Researcher: What is the target, and where does the binder sit?

Modeller: It is a toxin from Nitrosomonas, possibly just one domain of it. The site is mostly helical, with both hydrophobic and acidic side chains. Every structure and every effect on binding here comes from computational prediction, not measurement.

Researcher: The target sequence is: MSSPNSYELIITNPARDDLEAIAVYSFIKWGEELTTKYTEELYETITNIANNPETGKSRYGVPRVIKGCKSGRHVVFYRIAGQTIFIIRVLHETMDHGRHF

The starting design, an 86-residue minibinder, is: NKMAKKYKKRMRKIAKNARANPDEFKEALKELLKILKEIEQDEEISEEERQELKKEAREAMMELVEQNPEGLSAMMEALKEVYAAQ

Structure prediction before any mutation:
């Protein structure tokens, strides 16, 4: 009744691990400033998915129930289950995404 | 350059101690990050020396991250402590 169209957002443990790895490796390669901006953009994309989950796209080799939204050089993979959005993985655009599902 | 050699000595000692004492690798990551910040602000070294030292610090941190099961989470905690406390 009160908020049937609002989505709860859950970042799964694998996705959390992906995000930590991205932050660590990006810091080591690019330093603080570029990493902060890059990771802030990733989290903004994740937040926007919760607001507009229909905008994600199916990707080649990835199960159809899983949608992807691009952020910089990465794709945020998620699925919708009822009123919950599960962030499944955050993978670099050059990876073979199908192997991770 | 004497300052550049001092940074190298500090980084090598930290890395060796971390290999010998696994429980101390998290403190080693924090110390390497602090040294990296010092290198970025040091006006007594040349830009060429600065980039070489930064590369060496980054390689030491990467090695510690990859060799320890909790390396990624430890590095994330170290980043928060050294950079987010501004």
């Amino acid at each position: 009744m009160s908020s049937p169209n609002s989505y709860e957002l859950i970042i799964t443990n694998p996705a959390r691990d992906d995000l930590e790895a991205i932050a660590v490796y990006s810091f080591i390669k690019w330093g603080e400033e570029l990493t902060t901006k890059y990771t802030e953009e990733l989290y903004e994309t994740i937040t926007n998915i919760a607001n507009n989950p229909e905008t994600g796209k199916s990707r080649y080799g990835v199960p159809r129930v899983i949608k992807g939204c691009k952020s910089g050089r990465h794709v945020v993979f998620y699925r919708i289950a009822g009123q919950t959005i599960f962030i499944i993985r955050v993978l670099h655009e050059t990876m073979d995404h199908g192997r991770h599902f | 350059n004497k300052m550049a050699k001092k940074y190298k000595k500090r980084m090598r000692k930290i890395a060796k101690n971390a290999r010998a004492n696994p429980d101390e690798f998290k403190e080693a990551l924090k110390e390497l990050l602090k040294i990296l910040k010092e290198i970025e602000q040091d006006e007594e070294i040349s830009e060429e020396e600065r980039q070489e030292l930064k590369k060496e610090a980054r390689e030491a941190m990467m090695e510690l991250v990859e060799q320890n099961p909790e390396g990624l989470s430890a590095m994330m905690e170290a980043l928060k402590e050294v950079y987010a406390a501004q």

Which residues meet at the outset?

Modeller: The binder's L33 and L36, in helix 2, lie against the target's F27. From helix 3, R58, M62 and V65 cover the target's V24, Y25 and I28, with R58 hydrogen-bonding to the I28 backbone. Helix 4 contributes L72, M75, M76, L79 and Y83.

Researcher: The first round is L36V/M75Y. How does it fare?

Modeller: It is predicted to bind worse. In the starting design, both residues touch the target's F27, and M75 also meets V24. The variant has no reliable placement. Valine may be too short or tyrosine too bulky, but the two cannot be separated.

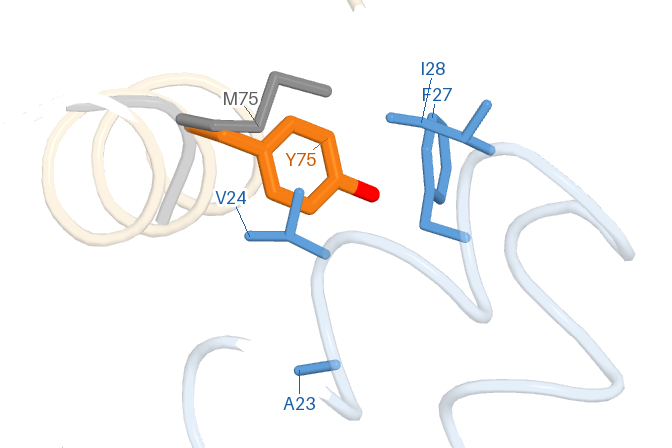
M75Y overlaid on the earlier pose near target A23, V24, F27 and I28, with the old side chain gray, the new one orange and target residues blue. Dashes in these pictures mark polar contacts in a single prediction; the discussion ignores those that don't recur across predictions.

Researcher: What about M76A?

Modeller: The modelled interaction gets stronger, making this the current lead. Methionine rested on the target's A23, whereas alanine sits against E20, and binder V65 loses contact with V24. Perhaps the smaller side chain lets helix 4 settle more comfortably.

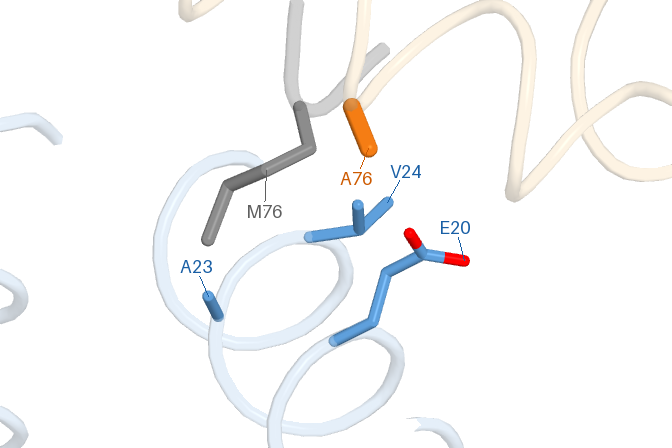
M76A with target E20, A23 and V24.

Researcher: And L79Q, in the same helix?

Modeller: That is computed to be unfavorable. Leucine lay against the target's F27, and with glutamine the binder's position becomes uncertain. A polar amide is probably a poor partner for that ring.

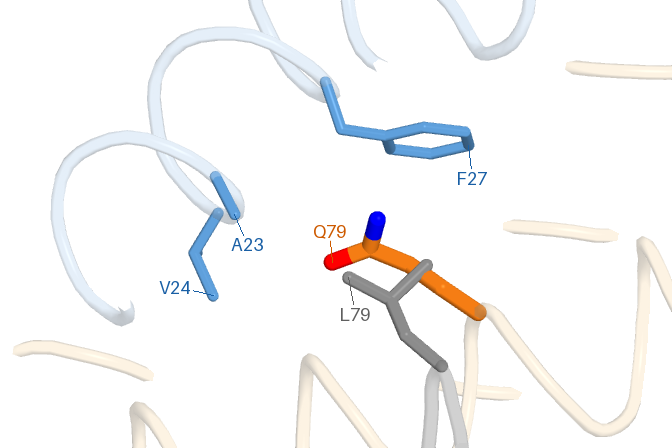
L79Q with target A23, V24 and F27.

Researcher: What does A85I do, in the binder's tail?

Modeller: Predicted binding improves, and the mutation joins the current lead. Alanine had no consistent partner, while isoleucine reaches the target's F27, E32 and T35. Binder L79 also picks up V24. The larger hydrophobic group seems to extend the packed surface.

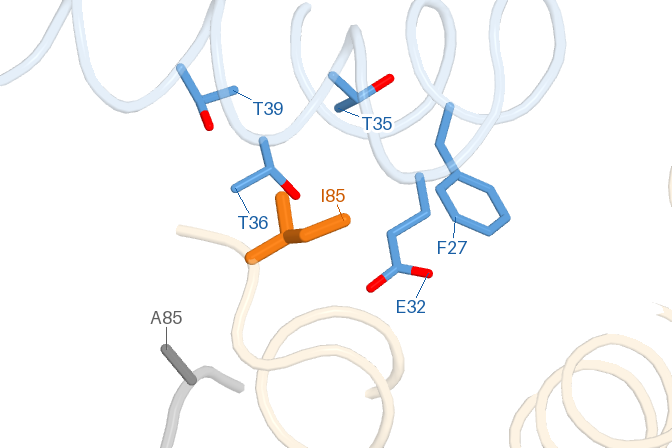
A85I near target F27, E32 and T35, with the old binder overlaid on the new pose.

Researcher: How about L36Q/Y83P?

Modeller: The modelled interaction gets much weaker. Both original residues touched the target's F27, Y83 also met E32, and the variant cannot be placed with confidence. Glutamine adds polarity and proline tends to break helices, so either could be responsible.

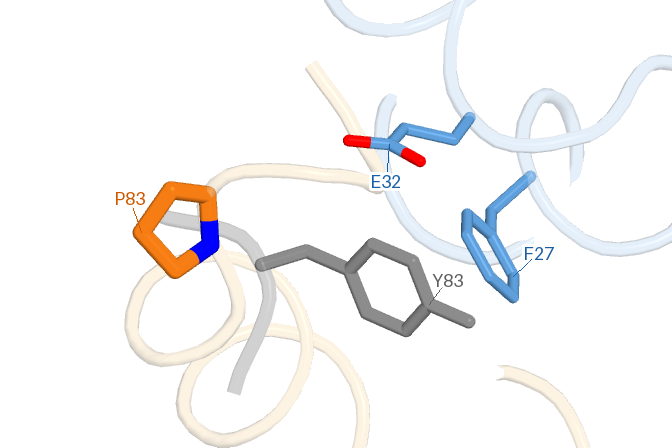
Y83P overlaid on the earlier pose beside target F27 and E32.

Researcher: And Y83Q/I85W?

Modeller: This pair is predicted to bind far worse. Q83 only grazes the target's E32, W85 keeps none of isoleucine's contacts consistently, and binder L79 loses V24. Together they remove two contacts with F27, which may explain the drop.

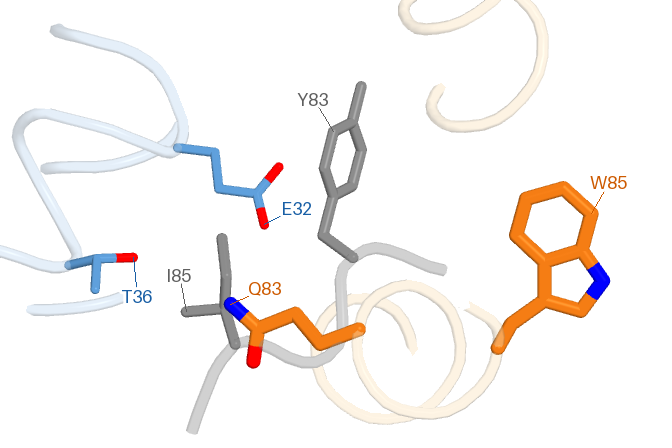
Y83Q/I85W near target E32 and T36, with the old binder overlaid on the new pose.

Researcher: What happens with L79M/I85L?

Modeller: Predicted binding is about the same, so the current lead stays. M79 keeps leucine's contacts with the target's V24 and F27, while L85 retains only E32. Elsewhere, binder M75 gains I28 and L36 loses F27. These hydrophobic swaps appear to rearrange the packing without improving it.

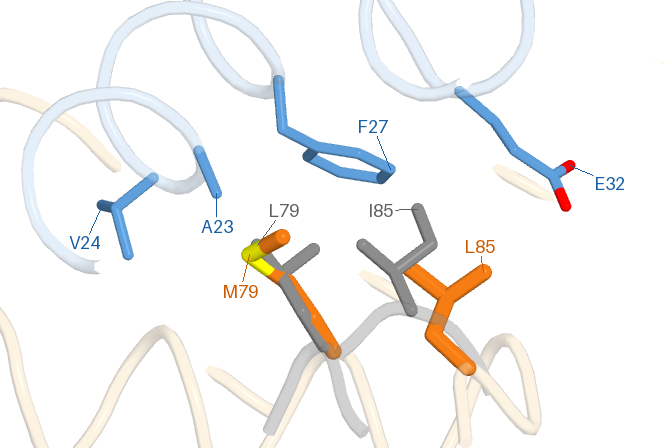
L79M/I85L near target V24, F27 and E32, with the old binder overlaid on the new pose.

Researcher: Next is L33E/S73N.

Modeller: That is computed to be strongly unfavorable. L33 touched the target's F27 and S73 just brushed E20, but the variant has no dependable pose. A charge beside the aromatic ring is the likelier culprit, though neither mutation appears alone.

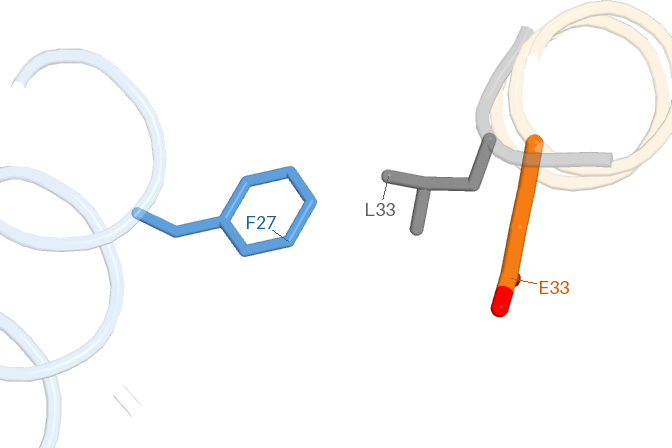
L33E overlaid on the earlier pose beside target F27.

Researcher: What does L72W give?

Modeller: A much weaker modelled interaction. Leucine fitted against the target's A21, V24 and Y25, and tryptophan leaves the binding position unresolved. Its double ring is probably too large for that space.

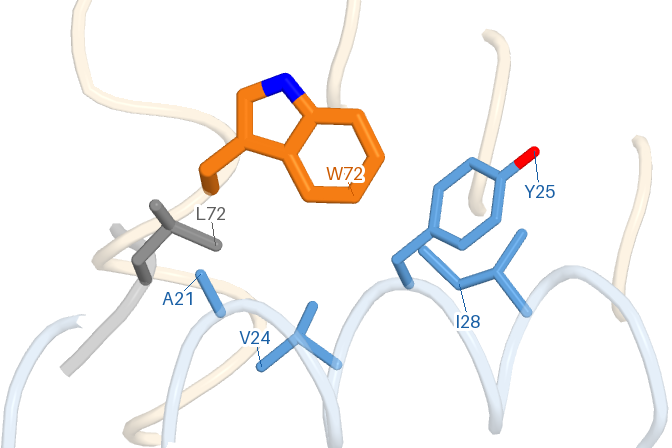
L72W with target A21, V24, Y25 and I28.

Researcher: And M75I?

Modeller: Predicted binding falls sharply. In the current lead, methionine touches the target's V24, while the isoleucine variant finds no reliable pose. Both are hydrophobic, so shape may matter: methionine is slim and flexible, and isoleucine branches next to the backbone.

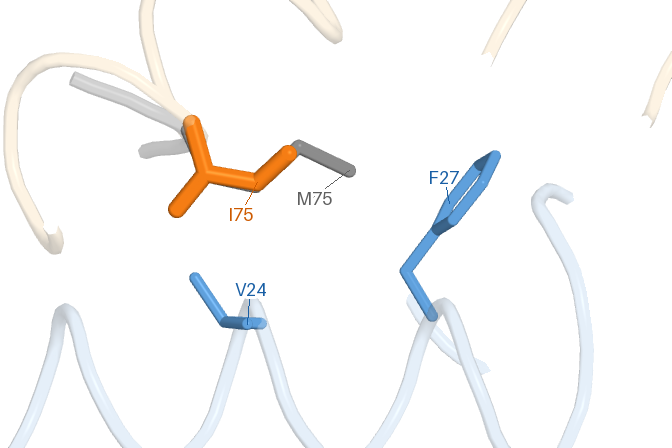
M75I with target V24 and F27.

Researcher: How does L33V/Q86Y do?

Modeller: It is predicted to bind worse. V33 no longer holds the target's F27, and the binder's terminal residue trades Y43 for A23. Binder M61 gains I28, but I85 loses T35. Valine's shorter reach could be the cost, though the tail's contacts change too.

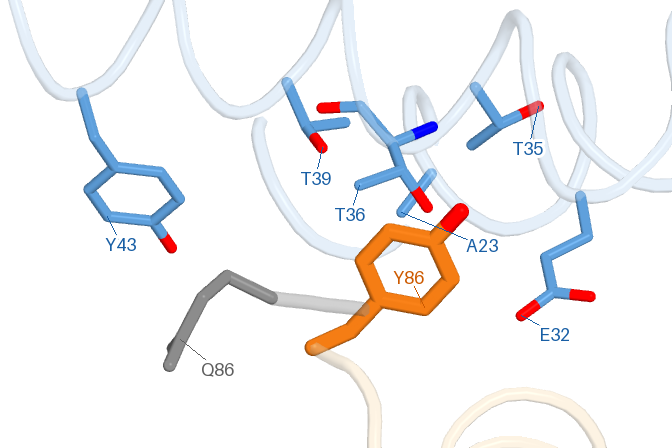
Q86Y with target residues including A23, T35 and Y43.

Researcher: What about D42S/Y83V?

Modeller: The modelled interaction gets weaker. Binder position 42, in a loop, has no regular target contact with either residue. V83 keeps the target's E32 but loses F27. That suggests valine is too short, although an indirect effect of D42S remains possible.

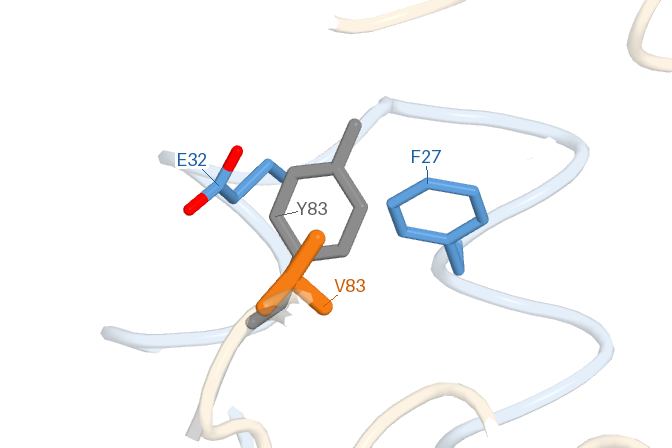
Y83V with target F27 and E32.

Researcher: And L72F?

Modeller: It is computed to be very unfavorable. Of leucine's three target partners, phenylalanine keeps V24 and loses A21 and Y25. As with tryptophan, a rigid ring seems a poor fit here.

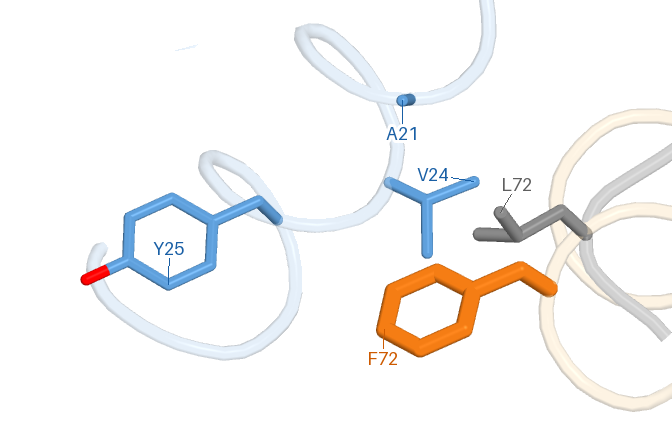
L72F with target A21, V24 and Y25.

Researcher: What comes of M62G/S73K?

Modeller: This is predicted to bind better and becomes the current lead. Where serine hardly reached the target's E20, lysine forms salt bridges with both D17 and E20. G62 gives up Y25 and most of its contact with I28, and binder I85 loses E32. The charge pairing plausibly outweighs the lost packing, but neither mutation is isolated.

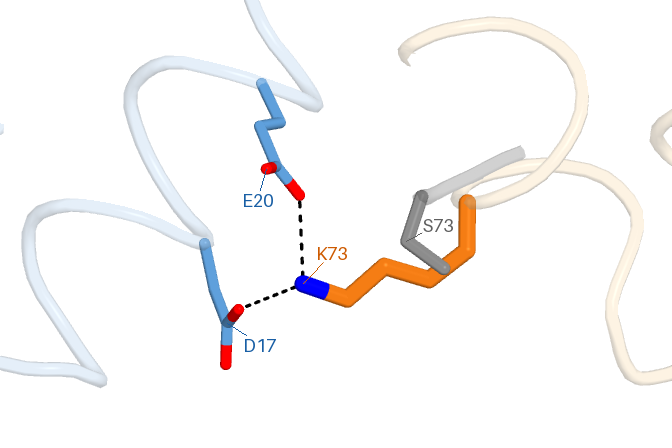
S73K with target D17 and E20.

Researcher: How about L36M/Y83L?

Modeller: The modelled interaction gets stronger, and both mutations enter the current lead. M36 still touches the target's F27, and L83 preserves tyrosine's contacts with F27 and E32. Binder M61 gains F27, while I85 loses F27 and T35. The ring may be more snugly enclosed, though the contacts do not clearly explain the gain.

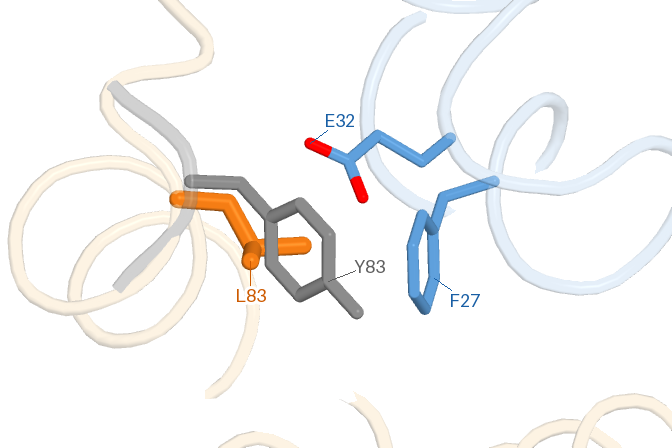
Y83L with target F27 and E32.

Researcher: And K80R?

Modeller: It is computed to be roughly neutral, so lysine stays. Both residues form a salt bridge with the target's E20, suggesting that either positive side chain serves.

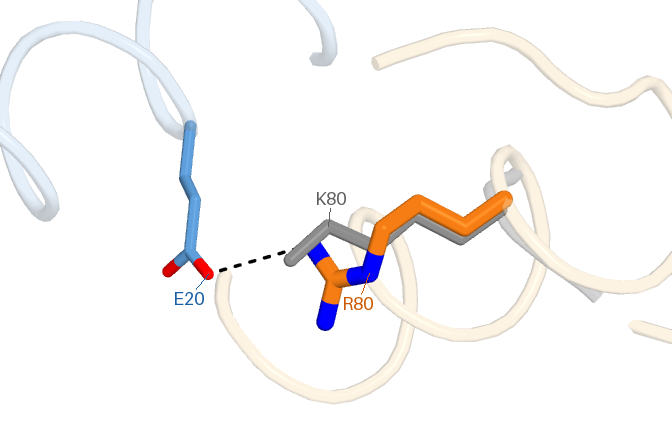
K80R with target E20.

Researcher: Which design is best overall?

Modeller: The one carrying L36M/M62G/S73K/M76A/Y83L/A85I. It is predicted to bind far better than the starting design, with a confidently modelled interface.

Its sequence is: NKMAKKYKKRMRKIAKNARANPDEFKEALKELLKIMKEIEQDEEISEEERQELKKEAREAMGELVEQNPEGLKAMAEALKEVLAIQ

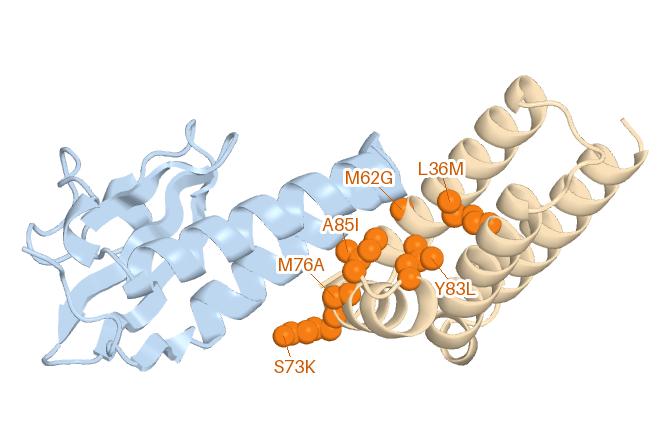
The whole final complex, with the target pale blue, the binder pale orange and side chains that differ from the start as orange spheres.

Researcher: So what does this target want from a binder?

Modeller: The predictions favor hydrophobic side chains around the target's F27, supplied by binder L33, M36, M61, M75, L79 and L83. They favor leucine at binder position 72, against the target's A21, V24 and Y25, and a small residue at 76. Isoleucine at 85 helps when introduced, though it ends up touching only the target's E32.

The favored design also has polar anchors. Binder K73 pairs with the target's D17 and E20, K80 pairs with E20, and R58 hydrogen-bonds to the backbone of F27 and I28, although R58 itself is never varied.

On the binder, the predictions argue against aromatic rings at 72, isoleucine at 75 and glutamine at 79. With less certainty, because the mutations come in pairs, they also disfavor polar residues or valine at 33, 36 and 83, proline at 83, tyrosine at 75 and tryptophan at 85.